Q: The target is a PadR family transcriptional regulator from Micrococcales, possibly just one domain of it: MNMRFPFSLGVKHRLSGHVMIEPMKEPGALREWQRGVLSPGVLATLADGAAHGYAIAQYLQHMGIGSLKVGILYPVLNRLEADGLVNSHWSEGDRGPGKKVFEITVLGSQQLQSMREEWPRFATAVANLLDADVARPQN

The starting nanobody, numbered sequentially, is: QVQLQESGGGLVQAGGSLRLSCAASGNIFSLMIMGWYRQAPGKEREFVAGILGRRTQYADSVKGRFTISRDNAKNTVYLQMNSLKPEDTAVYYCAAYRIDLDKDYWGQGTQVTVSS

Predicted complex (target, then binder):
């Protein structure tokens, strides 16, 4: 039997040290940080492709945002839809949470671009407040 | 369904460079973990490099010498291999994991041979 992504990319058992992109460790304050960045995080995910909520949560976890509970993610998605930043539709023949597919709108893409332009300065300010070295942001 | 086709393998002298390409068919490149594995004769297949969005990860044996990158417009992922050593000789496989389907896909492999 050929191994697929047994320990590097697979998520069957969350295999430490062998996943291709290891999830970041969750510190005690991470939930508050998650809530603060879910809007830009969701928009960035959907700019990469339309997705249902489970896929969005898994993508964000792999990107280092941490594990997300459904009860935290869906209110953000619903608000973004109400603000016109994403659209949704049900997958063919299906109804219910997790099968509703979201996609970014033109307005959502514009908002995301503004967030991308502003983020480096904001991230640097937070790092300075926390006495943390952030190696990469320009400016 | 996702199909992966590697190219760019070949014979190169030690110290040389080579760039592998993996063309993916399908419309989900952005929500896929993409990567490269390699298998030398008589050895187990081993992880080389992976990419998800803008995050990358490398095996220790290739850090600083290999670079994974992606071009979403071309549905293609690349492995730039510099400072090649005979120990890098292997069949290199492109691999993809579709997060939304919990499914993985493998290419057929491309041979890289590094002569001393």
């Amino acid at each position: 039997m050929n191994m697929r992504f047994p320990f590097s990319l697979g998520v069957k058992h969350r295999l430490s040290g062998h996943v291709m992109i290891e999830p970041m460790k969750e510190p005690g304050a991470l939930r508050e940080w998650q809530r603060g960045v879910l809007s830009p995080g969701v928009l960035a995910t959907l700019a990469d492709g339309a997705a249902h909520g489970y896929a969005i949560a898994q993508y964000l976890q792999h990107m280092g945002i941490g594990s997300l509970k459904v009860g935290i993610l869906y209110p953000v998605l619903n608000r973004l839809e109400a603000d016109g930043l994403v659209n949704s539709h049900w997958s063919e023949g299906d109804r219910g949470p997790g099968k509703k597919v979201f996609e970014i709108t033109v307005l959502g893409s514009q908002q995301l671009q503004s967030m991308r332009e502003e983020w480096p300065r904001f991230a640097t300010a937070v790092a300075n407040l926390l006495d943390a070295d952030v190696a990469r942001p320009q400016n | 369904q996702v199909q992966l086709q590697e190219s760019g393998g070949g014979l190169v002298q030690a110290g040389g460079s080579l760039r592998l390409s993996c063309a993916a068919s399908g419309n989900i490149f952005s929500l896929m973990i993409m990567g490269w594995y390699r298998q030398a004769p008589g050895k187990e297949r081993e992880f080389v490099a992976g990419i998800l969005g803008r995050r990358t990860q490398y095996a220790d044996s290739v850090k600083g010498r290999f670079t994974i990158s992606r071009d979403n417009a071309k549905n293609t992922v690349y492995l730039q291999m510099n400072s090649l050593k005979p120990e890098d000789t292997a069949v290199y496989y492109c691999a993809a994991y579709r997060i939304d389907l919990d499914k993985d896909y493998w290419g057929q492999g491309t041979q890289v041979t590094v002569s001393s």

A: All structures and effects on binding here are a model's predictions, untested by any assay.

Q: What do G50S and A95S do in the first round?

A: Computed binding stays about level. With or without these serines in CDR2 and CDR3, the nanobody has no reliable placement on the target, so there are no contacts to interpret. The starting design remains the template.

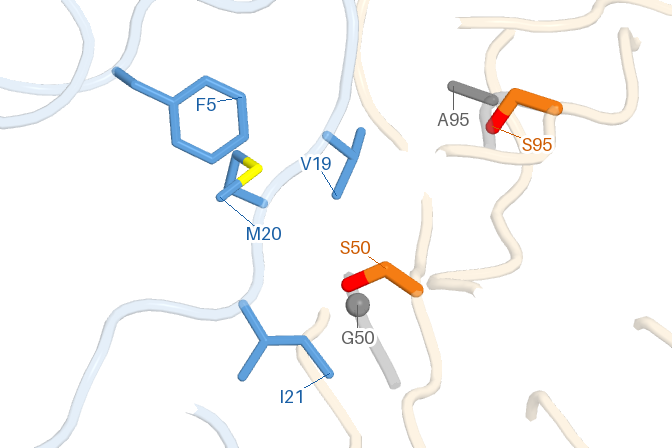
G50S and A95S near the target's Phe5, Val19, Met20 and Ile21, with old side chains gray, new ones orange and target residues blue. The close-ups each come from a single predicted structure, whose polar contacts are dashed; the text follows the consensus of the predictions, so the two can differ.

Q: What about S30D with Y105A?

A: The pair is predicted to weaken binding and is dropped. It adds a negative charge to CDR1 and removes an aromatic ring from CDR3, but the placement stays uncertain, so contacts cannot explain the loss.

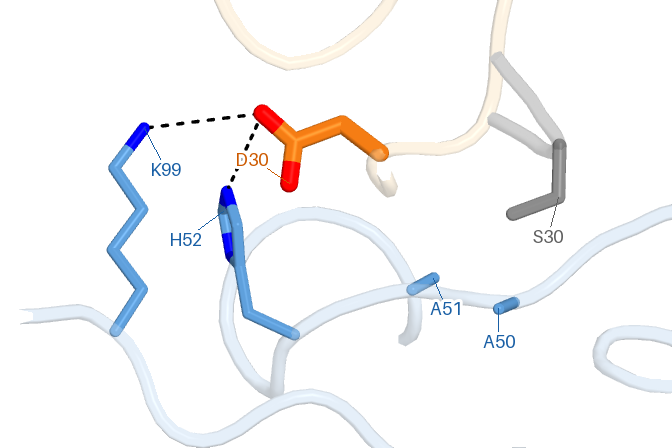
S30D with the target's Ala50, Ala51, His52 and Lys99, the old binder laid onto the new pose.

Q: And S30W, L31E, Y97P and D104S together?

A: This variant scores below the template. It changes bulk and charge in CDR1 and restricts the CDR3 backbone with proline. Again no dependable pose emerges, and no single substitution can be blamed.

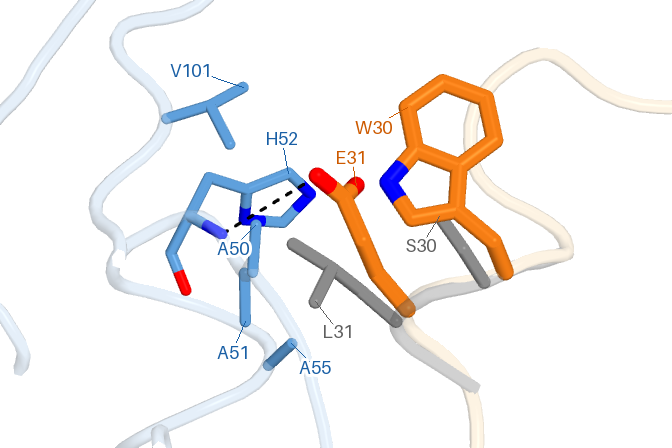
L31E and S30W with the target's Ala50, Ala51, His52 and Ala55, the old binder laid onto the new pose.

Q: How do S30G and D100N fare?

A: The modelled interface improves, and this becomes the template. A definite pose now appears. In CDR3, Asn100 hydrogen-bonds to the backbone of the target's Ala50 and His52, makes further hydrogen bonds with His52, and rests against Ala51 and His52. In CDR1, Gly30 just grazes the target's Gly49 and Ala50.

Unlike aspartate, asparagine can donate side-chain hydrogen bonds, which plausibly suits this loop's exposed backbone, while glycine may make room. The two arrive together, so they share the credit.

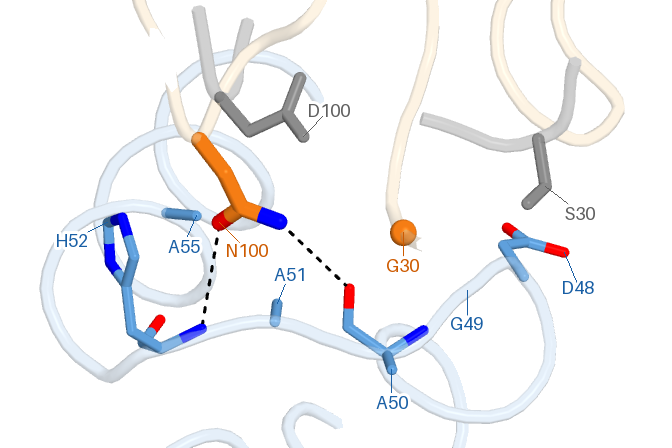
D100N and S30G beside the target's Gly49, Ala50, Ala51 and His52.

Q: What follows from L31H, L52V, R55V and Y97E?

A: Computed binding goes down, and the pose becomes unreliable. All of these positions touch the target in the template. Leu31 lies against the target's Asp48, Gly49, Ala51 and Tyr59 and shares a backbone hydrogen bond with Ala50. Leu52 meets the target's Tyr59, Arg55 reaches its His62 backbone and Met63, and Tyr97 meets its Phe5. Disturbing so much at once probably costs the fit.

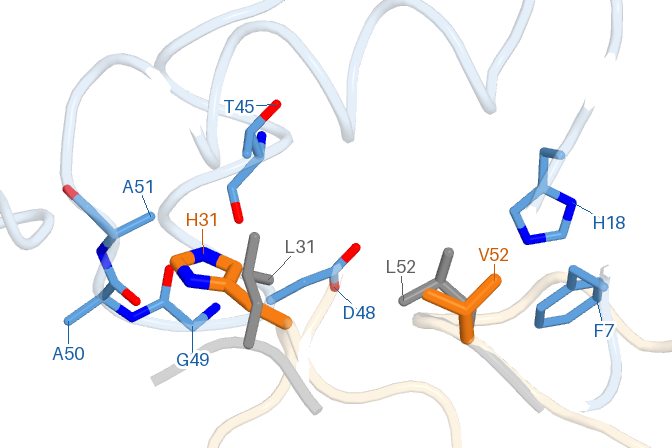
L31H and L52V with the target's Thr45, Asp48, Gly49 and Ala51, the variant laid onto the earlier pose.

Q: And G30R alone?

A: It is predicted to impair binding. Gly30 skims the target's Gly49 and Ala50, whereas with arginine the model cannot settle on a placement. The loop may need glycine's small size or backbone freedom, which also fits the poorer variants carrying aspartate or tryptophan here.

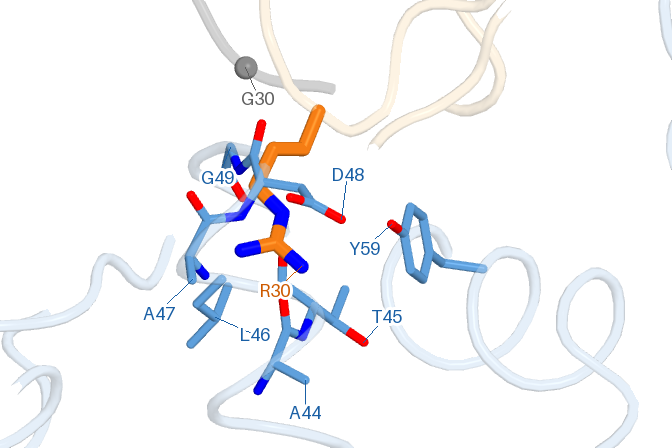
G30R with the target's Ala47, Asp48, Gly49 and Tyr59, the variant laid onto the earlier pose.

Q: What happens with G35P and Y105P?

A: The modelled interface deteriorates sharply, leaving no trustworthy pose. Neither original residue holds a steady contact with the target, so lost contacts don't explain it. Proline restricts the backbone and removes a hydrogen-bond donor, so the damage may be to the nanobody's own fold.

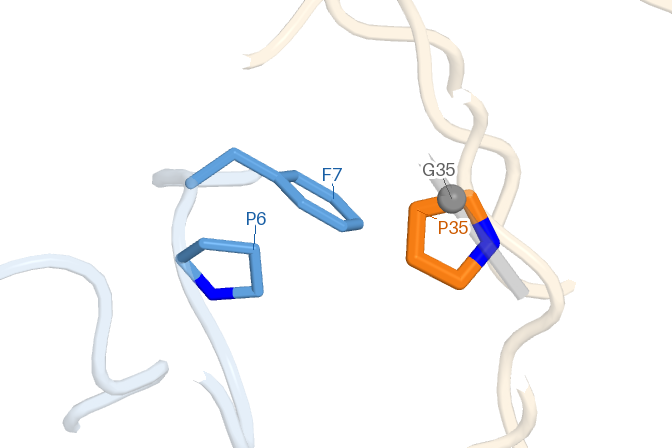
G35P near the target's Pro6 and Phe7.

Q: What does I99F do?

A: It is predicted to strengthen binding and joins the template. In CDR3, Ile99 touches the target's Ala55, while Phe99 lies against Tyr59 in the same helix. The larger, flat ring probably makes a better partner for that tyrosine. The gain comes even though the binder's Tyr97 and Asp104 lose contact with the target's Phe5.

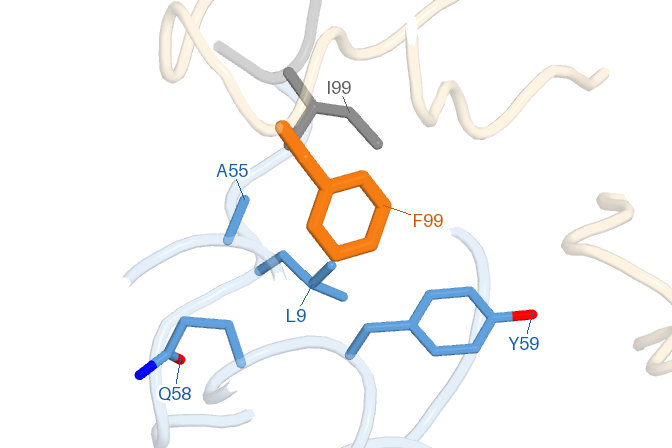
I99F among the target's Leu9, Ala55, Gln58 and Tyr59.

Q: How about L52I, A95V, Y97R and F99L?

A: The variant scores about level with the template, which stays. The pose shifts, and Ile52 keeps leucine's contacts with the target's Tyr59, His62 and Met63 while adding Phe7. Leu99 still meets the target's Tyr59, and the binder's Ile33 gains its His62. Arg97 only brushes the target's Met3 and Arg4, and Val95 makes no lasting contact. Keeping the hydrophobic cover may be enough, although gains and losses could be cancelling.

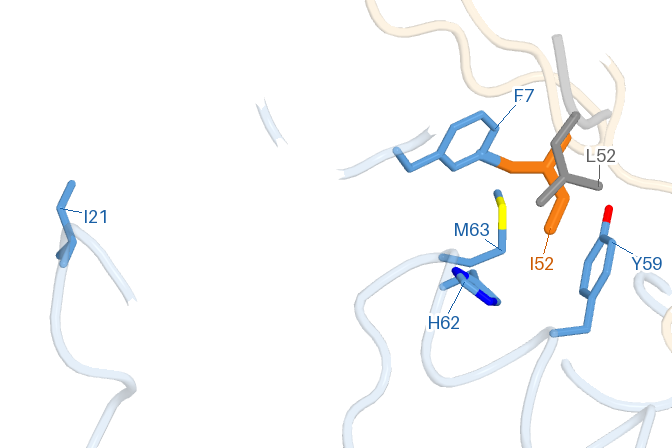
L52I with the target's Phe7, Tyr59, His62 and Met63.

Q: What comes of F29W with G53K?

A: Computed binding goes up, and both are carried forward. In CDR2, Gly53 hardly reaches the target's Asp48 and Tyr59. Lys53 forms a salt bridge with that aspartate and lies along the target's Met63, despite the like charge of the target's Arg116 nearby. Lysine suits such a spot, with a hydrocarbon stem and a charged tip.

In CDR1, Trp29 gives up phenylalanine's contacts with the target's Ala50, His89 and Glu103. As the pose shifts, Phe99 gains the target's His62, while Leu31 loses its backbone hydrogen bond and Trp106 leaves the target's Met3. Lysine looks the likelier contributor, but it is not tested alone.

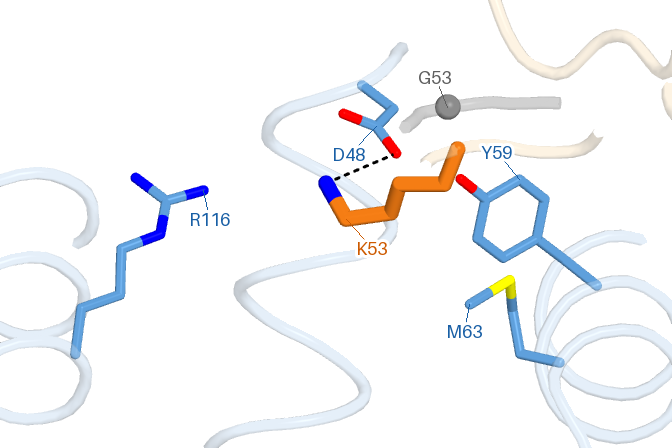
G53K with the target's Asp48, Tyr59, Met63 and Arg116.

Q: And Q57W?

A: Predicted binding is essentially unchanged, so it is not kept. In CDR2, Gln57 hydrogen-bonds to the backbone of the target's Arg14 and Leu15 and leans on Leu15. Tryptophan merely grazes the target's His62 and Asn139. In the shifted pose, the binder's framework Tyr37 gains a hydrogen bond to the target's Phe5 backbone, which may compensate.

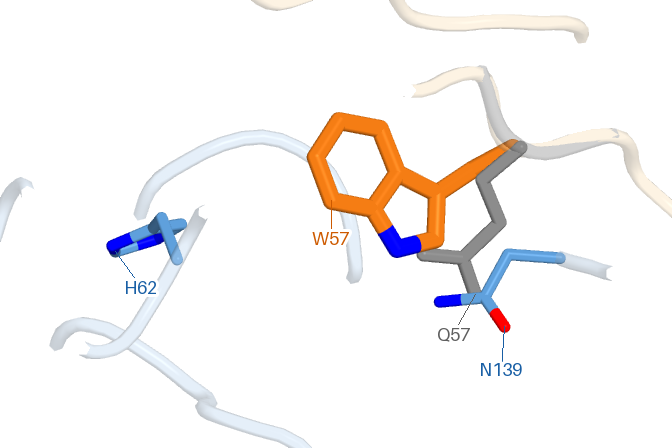
Q57W with the target's His62 and Asn139, the old binder laid onto the new pose.

Q: What about R54P, R55N, T56S and D102Q?

A: The set scores below the template. Arg55 hydrogen-bonds to the target's His62 backbone and rests on Met63, whereas the shorter Asn55 scarcely reaches Met63. Lys53 also loses that methionine as the pose moves. Pro54 picks it up, Gln102 meets the target's Tyr54, and Ser56 stays clear. Leu31 regains its backbone hydrogen bond and Phe99 touches the target's Ala55, but these gains may not offset losing the long side chains around Met63.

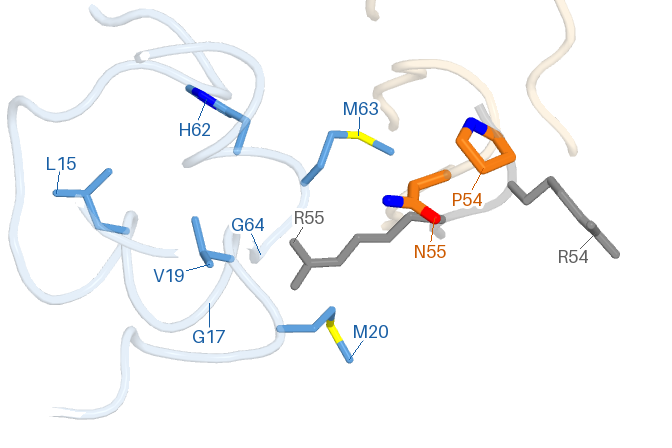
R55N and R54P near the target's His62, Met63 and Gly64.

Q: How do R55L, Q57E, L101E and K103R fare?

A: They are predicted to improve binding, and the template takes them all. Leu55 gives up arginine's hydrogen bond but keeps the target's Met63, a natural hydrophobic partner. Glu57 trades the target's Arg14 and Leu15 for Ser8 and Leu9, hydrogen-bonding to the Leu9 backbone. With the pose shift, Phe99 gains the target's Ala55 and Leu31 loses its Thr45.

Positions 101 and 103 in CDR3 have no stable contact before or after. That points toward the CDR2 pair, though no substitution is isolated.

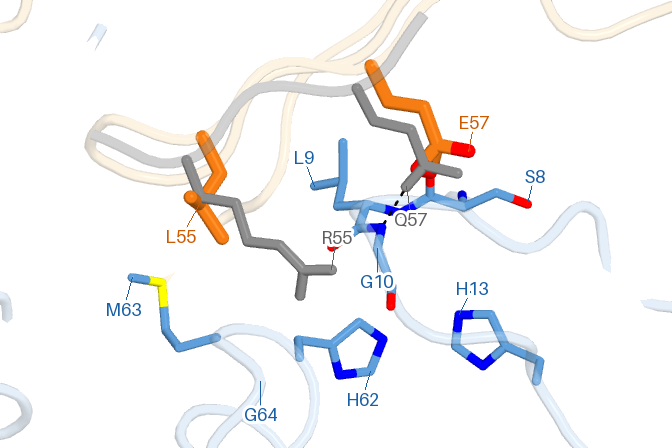
Q57E and R55L with the target's Ser8, Leu9, His62 and Met63.

Q: What do G35V, L52V, R54S and D102W do?

A: Computed binding goes down steeply. Val52 keeps the target's Tyr59 and Met63 but loses His62. Trp102 replaces aspartate's salt bridge to the target's Arg4 with a faint touch on His52. Val35 loses glycine's slight contact with the target's Phe7, position 54 stays unengaged, and Glu57 slips off the target's Ser8. The shorter side chain at 52 and the lost charge pair are plausible causes, as is crowding at 35.

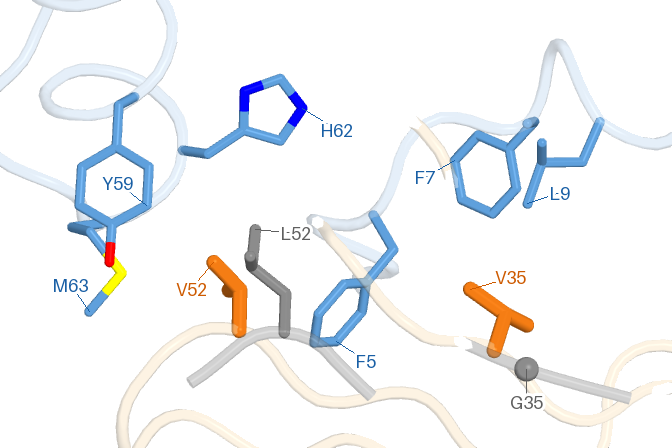
L52V and G35V with the target's Phe7, Tyr59, His62 and Met63.

Q: And W29F with R98D?

A: The modelled interface is about as good as before, and the template stays. Neither position engages the target steadily, before or after, though Lys53 lies less snugly against the target's Asp48. Tryptophan at 29 seems dispensable, which hints that lysine drove their earlier shared gain.

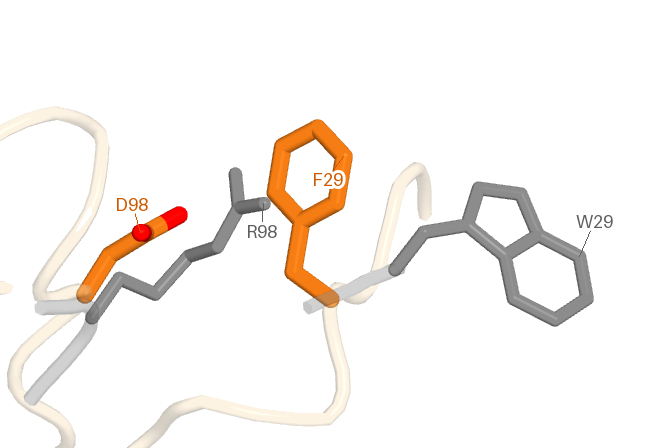
W29F and R98D, with no target residue close enough to draw.

Q: What about G35N, L55M, E57D and R103L?

A: The variant scores roughly even with the template and is not adopted. In a shifted pose, Asn35 hydrogen-bonds to the target's Arg14 backbone, so glycine is not indispensable there. Met55 keeps the target's Met63 and adds Leu15, while Asp57 moves from its Ser8 and Leu9 to Leu15 and Ser16. Leu103 stays uninvolved. Leu31 regains the target's Thr45, and Lys53 fits Asp48 less closely. These look like roughly equal trades.

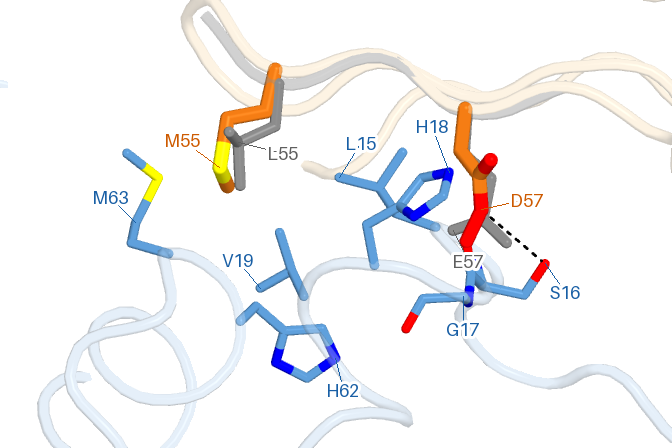
E57D and L55M with the target's Leu15, Ser16 and Met63, the old binder laid onto the new pose.

Q: What happens with L52I and Y97E?

A: They are predicted to weaken binding greatly, and no reliable pose remains. In the template, Leu52 covers the target's Tyr59, His62 and Met63, while Tyr97 only brushes its Arg4. Ile52 is tolerated earlier alongside Arg97, whereas both variants with Glu97 lose their pose. Glutamate is therefore the stronger suspect, though that faint contact doesn't explain why.

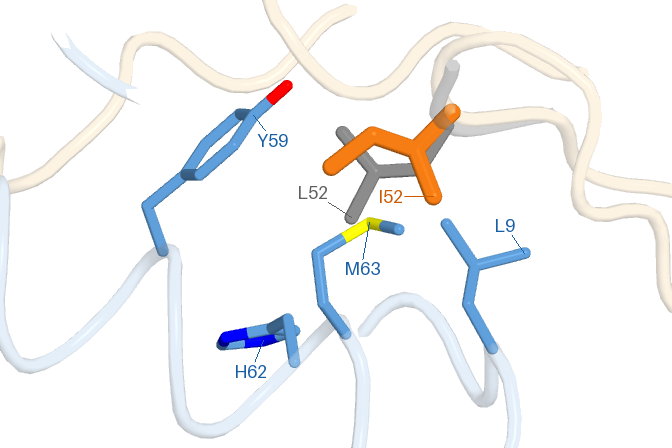
L52I with the target's Tyr59, His62 and Met63, the variant laid onto the earlier pose.

Q: And R98D alone?

A: Computed binding holds about steady, so the template stays. Neither arginine nor aspartate at this CDR3 position makes a lasting contact, which probably explains why reversing the charge matters little. The pose shifts, with Leu31 gaining the target's Thr45 and Phe99 losing its Ala55.

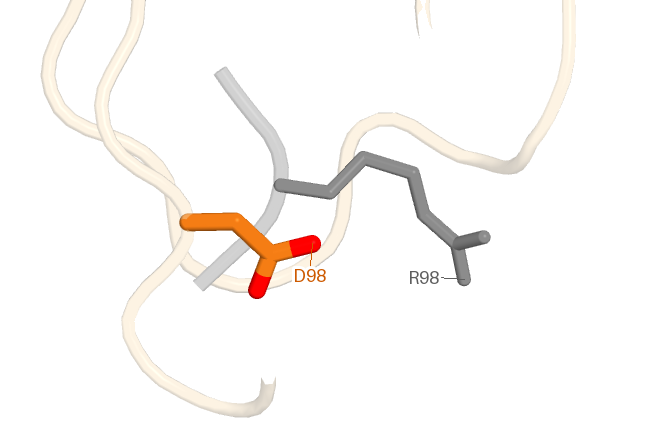
R98D, with no target residue near enough to show.

Q: Which design comes out best?

A: The one carrying F29W, S30G, G53K, R55L, Q57E, I99F, D100N, L101E and K103R. It scores far above the start, and its predicted interface is confident.

Its sequence is: QVQLQESGGGLVQAGGSLRLSCAASGNIWGLMIMGWYRQAPGKEREFVAGILKRLTEYADSVKGRFTISRDNAKNTVYLQMNSLKPEDTAVYYCAAYRFNEDRDYWGQGTQVTVSS

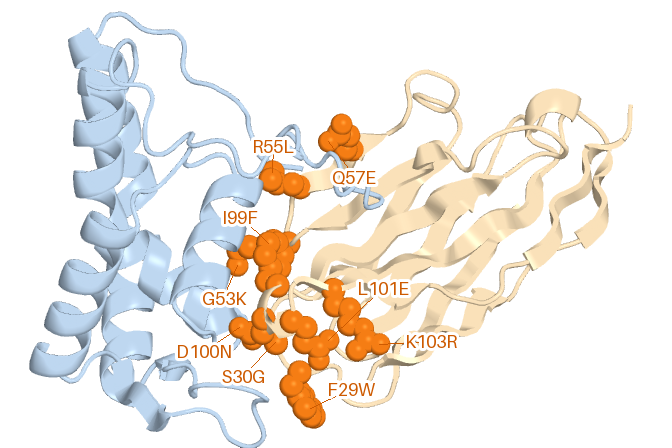
The whole final complex, with the target pale blue, the binder pale orange and the side chains that differ from the start as orange spheres.

Q: What does this target want from a binder?

A: The predictions favor hydrophobic cover over the target's helix from Ala55 to Met63. Phe99 lies against its Ala55, Gln58, Tyr59 and His62, Leu52 against Tyr59, His62 and Met63, and Leu55 against Met63. Leu31 adds the target's Asp48, Gly49 and Tyr59, while Ile33 joins its Phe7 and His62.

Around that patch they favor matched polar groups: Asn100 for the backbone of the target's Ala50 and His52, Lys53 for its Asp48, and Asp102 for its Arg4. Glu57 and Tyr37 hydrogen-bond to the backbone of the target's Leu9 and Pro6, respectively. Position 30 does best as glycine, while 29 and 98 appear more forgiving.

The predictions argue against arginine at 30 and, less firmly because these come in combinations, against valine at 52, valine or asparagine at 55, glutamate at 97, proline or valine at 35, proline at 105 and giving up the acid at 102.